The target is the bacterial protein GrpE.

Target sequence: MDDRQDKQPTARDDAPEAAAPASDEQVAELRKLAAGYKEQADRNWQQFLHAAADLENYKKQAARLREDAVQRTRQSLLAVILDVVDDLERALEHSPTTDPDQIVAGILMSHRKIVDVLASLGVRPMNTKGQMFDPRYHEAVDVVSHTEHGVEPGTIVEELRRGYFMNGDVLRHARVRVAK

Starting binder: SEERRRRLEIIIAHADFIIDLLETLLLALKKELKKNDDDDDPEVKEFKKLYKEIQVIHEFVEELREKAEELLAKA

Computed backbone of the complex, before any changes:
């Protein structure tokens, strides 16, 4: 009968039911799993850093290739333009002695070079004379009598300055004389 | 002489056509530069160089035209 001590069941067997602490085996398994996830995250981060560096290198290379291409285009255009200017300067230097037919032939060659340069930029001249005036494409700077010119009112009778399209859009309006 | 005057008139007309070409190219370049104003873009840098180079050539052709006009006035 001397079992003594605590004749009351310890009322404290009713301590809150906290989750039992994980066993040493459960803690070891969770640590192994966490280390595996950490290794995977580290590998993924290193792959990301490598891809980011590759992207930067590709962007730099693409920029250099673009710059080189534009520079070559600039040099080619300047070469043609300077050729045309040299032809003009040569014609001026030889004007006292040059056959007029030879001067006209040189001008026709320079004209073709000019047309080719404009075309390489997608620039095309407007077809203007004889067309109806349209403020989307033309700027009227002068008006004349339609009856004196034998045309309908609104007809373009003269192109005073050539208009141009660039890739289908208006680059420069034609300046025209319109019958009214 | 009459033939010399005619030659100079042809040369002046051609100079005017070249001037019109150069002004048209300047307009085209200005329009392209309005599309992209990033001064660090290599393409923008090259187009700005070309614009200035064409301006210099334009001034030179204007001078050649003026010389031809002076010669025409003396003919």

All structures and binding outcomes here are computed predictions, and none has been measured.

The first design puts alanine in place of the binder's Asp41, a loop residue with no steady target contact, and isoleucine in place of Leu50, which rests against the target's Arg74 and Leu78 from binder helix 2. The pair is predicted to be deleterious, and no reliable binding pose emerges. Isoleucine branches close to the backbone and may fit less well than leucine, though losing the aspartate could also unsettle the loop.

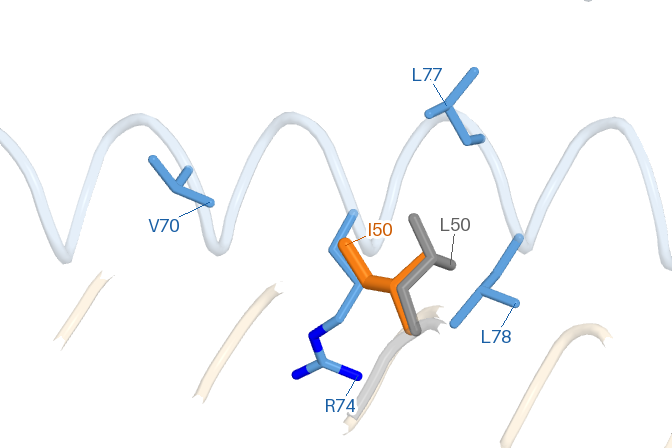
Isoleucine in place of Leu50, overlaid on the earlier pose near Arg74 and Leu78, with the old side chain gray, the new one orange and target residues blue. Here and below, any dashes link polar atoms that lie close in one sampled model; only those that persist from model to model count as bonds in the text.

Returning to the starting binder, we have methionine in place of Glu43 and aspartate in place of Glu46. Both glutamates touch the target's Val70, and Glu46 also meets Gln71 and forms a salt bridge with Arg74. The prediction is strongly deleterious, with no dependable pose. Aspartate keeps the charge but may be too short for those contacts, and the methionine's share is unknown.

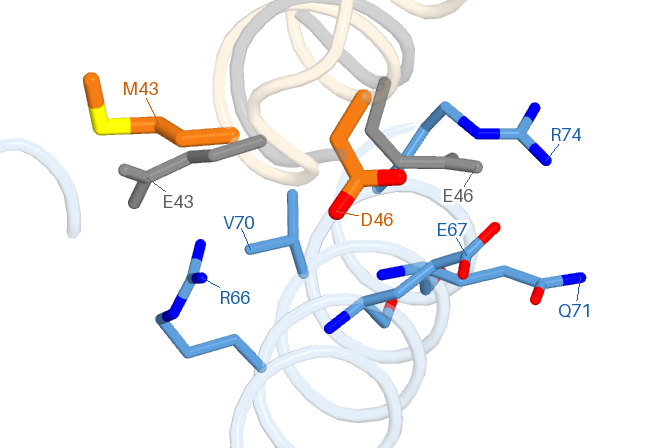
Methionine at 43 and aspartate at 46, overlaid on the earlier pose near the target's Arg66, Val70 and Arg74.

Next comes glutamate in place of Leu50, the neighbor of the target's Arg74 and Leu78, with isoleucine in place of Leu64, which lies on the target's Leu88, Glu89 and Leu92. This is predicted to be strongly deleterious, and the binder cannot be placed with confidence. A charge beside Leu78 may be costly even with an arginine nearby, but either lost leucine could be responsible.

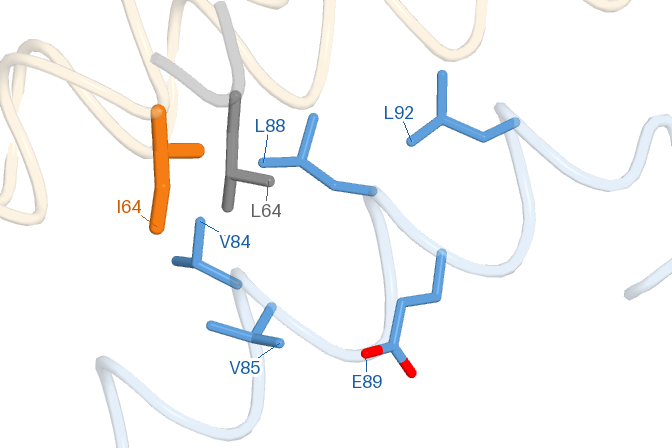
Isoleucine in place of Leu64, with the target's Leu88, Glu89 and Leu92.

Valine in place of Ile11, which contacts the target's Ala91 and Leu92 from binder helix 1, is paired with lysine in place of Glu59, which has no regular partner on the target. The result is predicted to be neutral, and neither mutation is kept. Valine reaches the same residues and the lysine stays clear of the interface, which probably explains the tolerance.

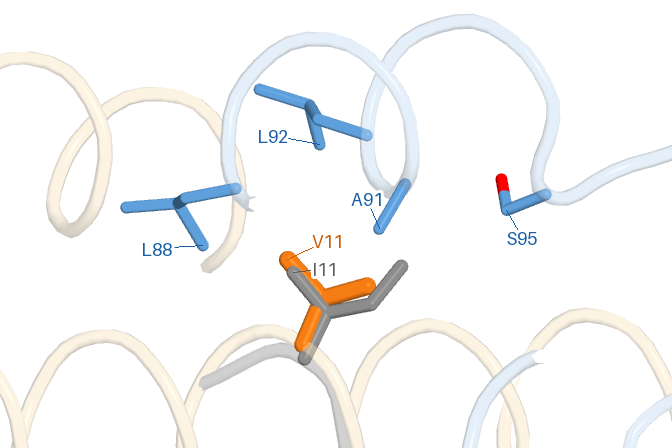
Valine in place of Ile11, with the target's Ala91 and Leu92.

Another design has leucine in place of Ala15, which sits against the target's Leu88, and isoleucine in place of Leu27, which touches its Leu171 and Arg172. Together they are predicted to be strongly deleterious, leaving no trustworthy pose. There may be little room beyond alanine's methyl group at 15, although the altered shape at 27 could also matter.

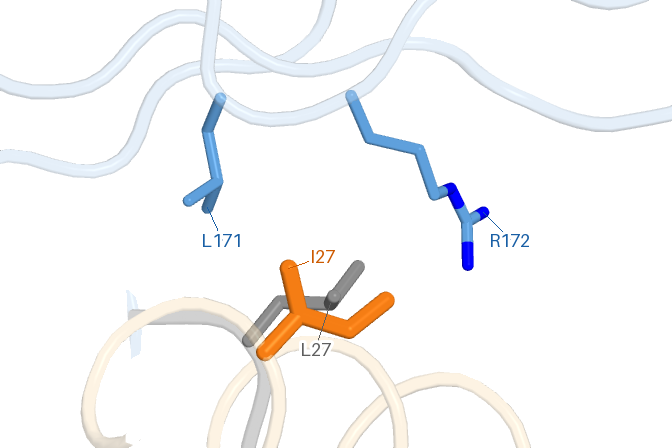
Isoleucine in place of Leu27, overlaid on the earlier pose beside the target's Leu171 and Arg172.

Now take leucine in place of Ile10 and tyrosine in place of Phe60. The isoleucine touches the target's Ile103, while the phenylalanine lies over its Val85 and Glu89. The combination is predicted to be strongly beneficial and becomes the working design. Leu10 spreads across the target's Pro100, Ile103 and Val104, and Tyr60 retains the ring's packing while hydrogen bonding to Glu89. Each seems to add something without giving anything up, so the credit cannot be divided.

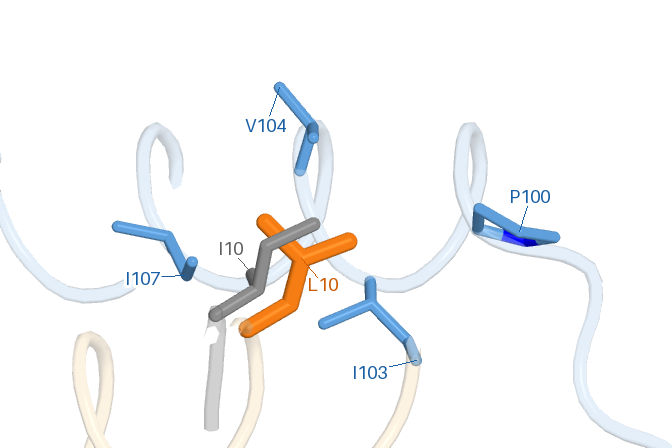
Leucine in place of Ile10, with the target's Pro100, Ile103 and Val104.

On this background comes tyrosine in place of Arg7, which hydrogen bonds to the backbone of the target's Ser95 and Pro96 and touches Ile103. With it goes valine in place of Leu25, which contacts the target's Val117 and Leu118. The predicted effect is deleterious. Tyr7 bonds instead to the backbone of Ala91 and His94, and Val25 only grazes Leu77 and Leu118. The binder's Lys31 gains a salt bridge to the target's Asp169, but its Ile11 and Ile18 lose contacts, so looser hydrophobic packing is a plausible cause.

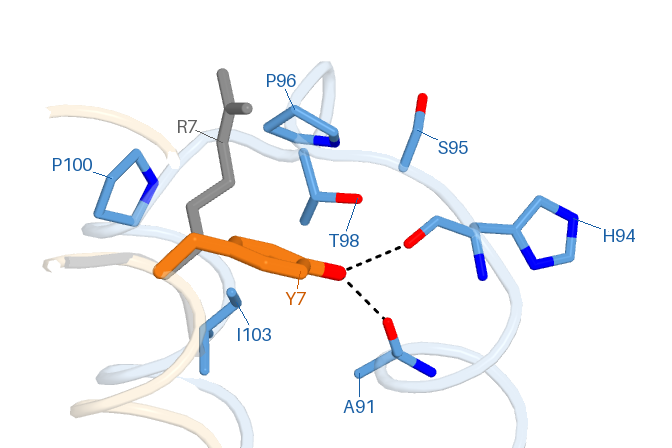
Tyrosine in place of Arg7, with the target's Ala91, His94, Ser95 and Pro96.

The following design combines isoleucine in place of Leu50, beside the target's Arg74 and Leu78, with tryptophan in place of Ile54, which only brushes its Leu78 and Ile81. It is predicted to be strongly deleterious and yields no reliable pose. A light contact need not mean room for an indole ring. Still, every design replacing Leu50 has lost its pose, which casts suspicion on that position too.

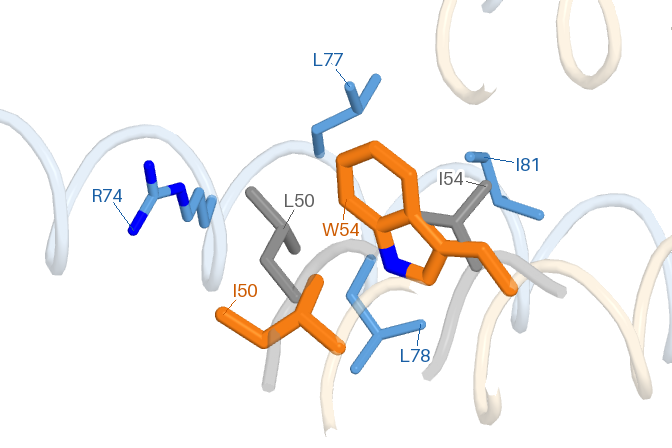
Isoleucine at 50 and tryptophan at 54, with the target's Arg74, Leu78 and Ile81.

Tyrosine in place of Arg7, the partner of the target's Ser95 and Pro96 backbone, appears again, now with leucine in place of Glu43, which touches the target's Val70 and pairs with Arg66. This design is predicted to be deleterious. Leu43 keeps Val70 but forfeits the salt bridge, and Tyr7 bonds to the backbone of Ala91. The binder's Ile11 and Ile18 lose the same contacts as before, suggesting that the ring disturbs how helix 1 sits.

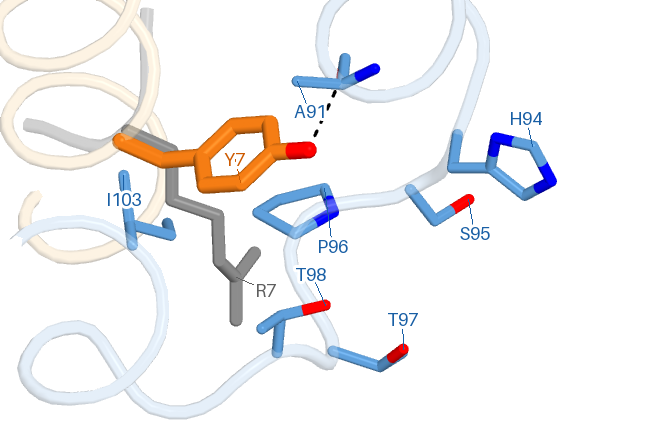
Tyrosine in place of Arg7, with the target's Ala91, Ser95, Pro96 and Ile103.

Then we have valine in place of Ala15, against the target's Leu88, and glycine in place of Leu29, which makes no lasting target contact. A strongly deleterious effect is predicted. Val15 still meets Leu88, but the binder's His14, Ile18 and Thr24 lose their respective contacts with the target's Leu88, Ile114 and Leu118, while its Phe17 and Ala28 gain others. As with leucine, extra bulk at 15 may crowd the interface, and glycine could also weaken the helix.

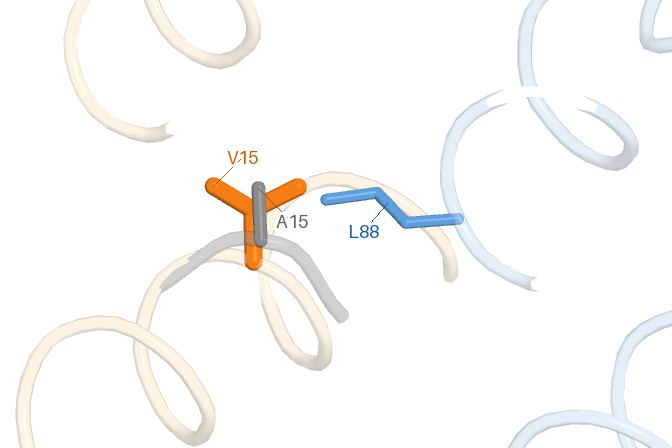
Valine in place of Ala15, with the target's Leu88.

Glutamate goes in place of both Arg7, which bonds to the target's Ser95 and Pro96 backbone, and Asp20, which forms salt bridges with its Arg161 and Arg172. These mutations are predicted to be deleterious. Glu20 holds only Arg172, Glu7 merely touches Ile103, and the binder's His14 loses its hydrogen bond to the target's Ser110. A carboxylate cannot donate hydrogen bonds to backbone carbonyls, which may account for part of the loss.

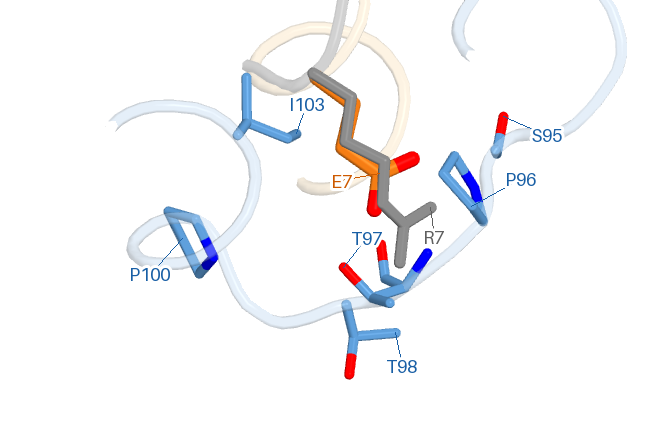
Glutamate in place of Arg7, with the target's Ser95, Pro96 and Ile103.

Consider valine in place of Thr24 and arginine in place of Lys31. The threonine contacts the target's Leu118 and Tyr164 and hydrogen bonds to Arg172, while the lysine rests on its Leu171. The pair is predicted to be beneficial, and both enter the working design. Val24 gives up the hydrogen bond but keeps the packing, plausibly suiting these largely nonpolar neighbors. Arg31 adds a contact with Met166 and a hydrogen bond to the backbone of Val170, and the binder's Leu22 now reaches the target's Ile81.

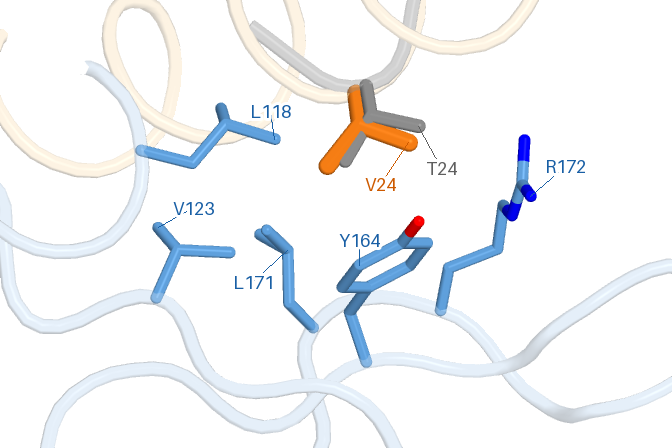
Valine in place of Thr24, with the target's Leu118, Tyr164 and Arg172.

Near the binder's N-terminus, we have tyrosine in place of Glu3, which skims the target's Pro100, and methionine in place of Leu8, which skims its Leu92 and Ser95. The outcome is predicted to be neutral, so the working design stands. Tyr3 finds no steady partner and Met8 stays as marginal as the leucine, so these side chains probably contribute little.

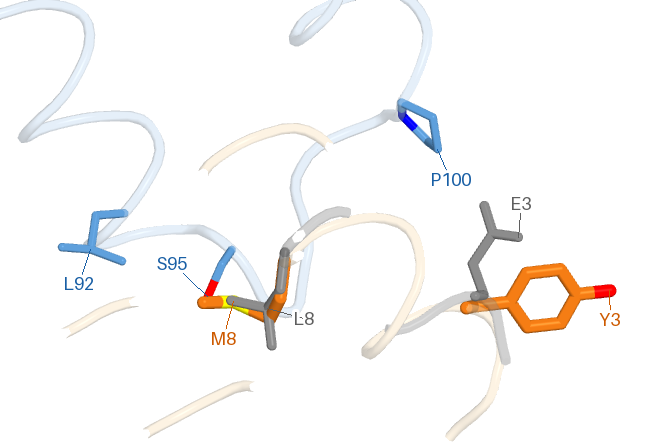
Tyrosine at 3 and methionine at 8, with the target's Leu92, Ser95 and Pro100.

Valine in place of Asp20, the salt-bridge partner of the target's Arg172, comes with glutamate in place of Ala28, which touches its Met166. The prediction here is strongly deleterious. The binder shifts, leaving Val20 without a steady contact and Glu28 just grazing the target's Leu77, and even the distant Arg7 and Leu10 lose contacts. Removing a charge pair while pushing a new charge toward a hydrophobic patch may be what dislodges it.

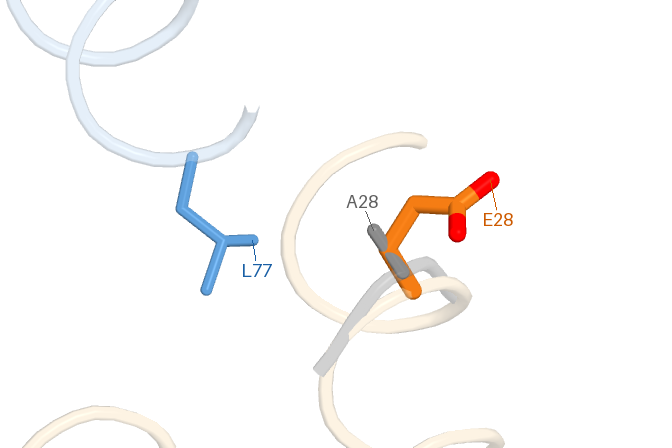
Glutamate in place of Ala28 near the target's Leu77, with the earlier binder overlaid on the new pose.

Another pairing is asparagine in place of Arg7 and isoleucine in place of Phe17. In the working design, the arginine bonds to the target's Pro96 backbone and lies along Thr98, Pro100 and Ile103, while the phenylalanine hardly touches its Ile107. This is predicted to be beneficial, and both mutations are kept. Asn7 bonds to the backbone of Ser95 and Thr98, and Ile17 settles against the target's His111, as does the binder's Leu21. An amide can both donate and accept hydrogen bonds, which may suit this loop, though the gain could equally come from position 17.

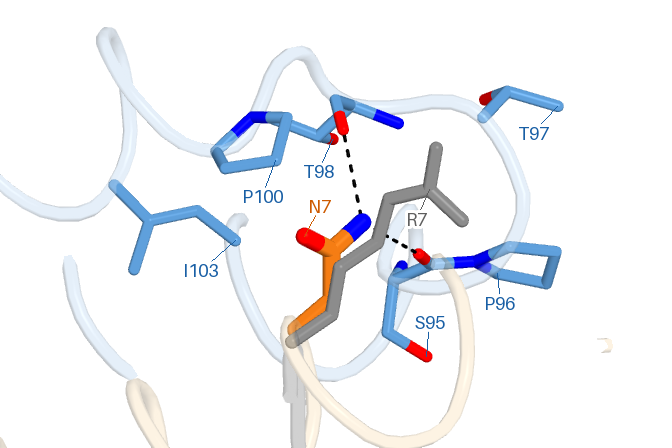
Asparagine in place of Arg7, with the target's Ser95, Thr98 and Ile103.

This last design is the best overall and is predicted to bind far better than the start. It carries Asn7, Leu10, Ile17, Val24, Arg31 and Tyr60.

Final binder: SEERRRNLELIIAHADIIIDLLEVLLLALKRELKKNDDDDDPEVKEFKKLYKEIQVIHEYVEELREKAEELLAKA

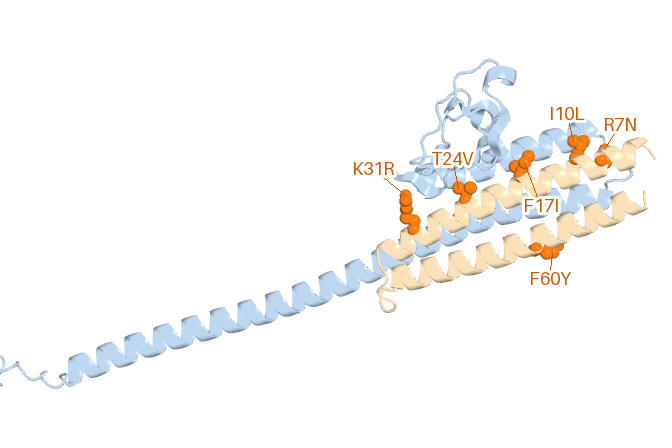
The final complex, with the target pale blue, the binder pale orange and side chains that differ from the start as orange spheres.

Mutations always came in pairs, so preferences at single positions remain inferences. The predictions favor aliphatic side chains along binder helix 1 at 10, 11, 17, 18, 21, 24 and 25, covering the target's helical surface around Leu88, Ile103, His111, Ile114 and Leu118, with small alanines at 15 and 28. On helix 2, they favor leucine at 50 and 64 and isoleucine at 54 and 57, facing the target's Arg74, Ile81, Leu82 and Leu88.

The favored polar residues have specific target partners: Asn7 with the Ser95 and Thr98 backbone, His14 with Ser110, Asp20 with Arg172, Arg31 with the Val170 backbone, Glu43 with Arg66, Glu46 and Glu53 with Arg74, and Tyr60 with Glu89. Binder positions 3, 8 and 59 appear forgiving. The predictions argue against added bulk at 15 or 54, a new charge at 28, replacing Leu50 or the acids at 20, 43 and 46, and tyrosine or glutamate at 7.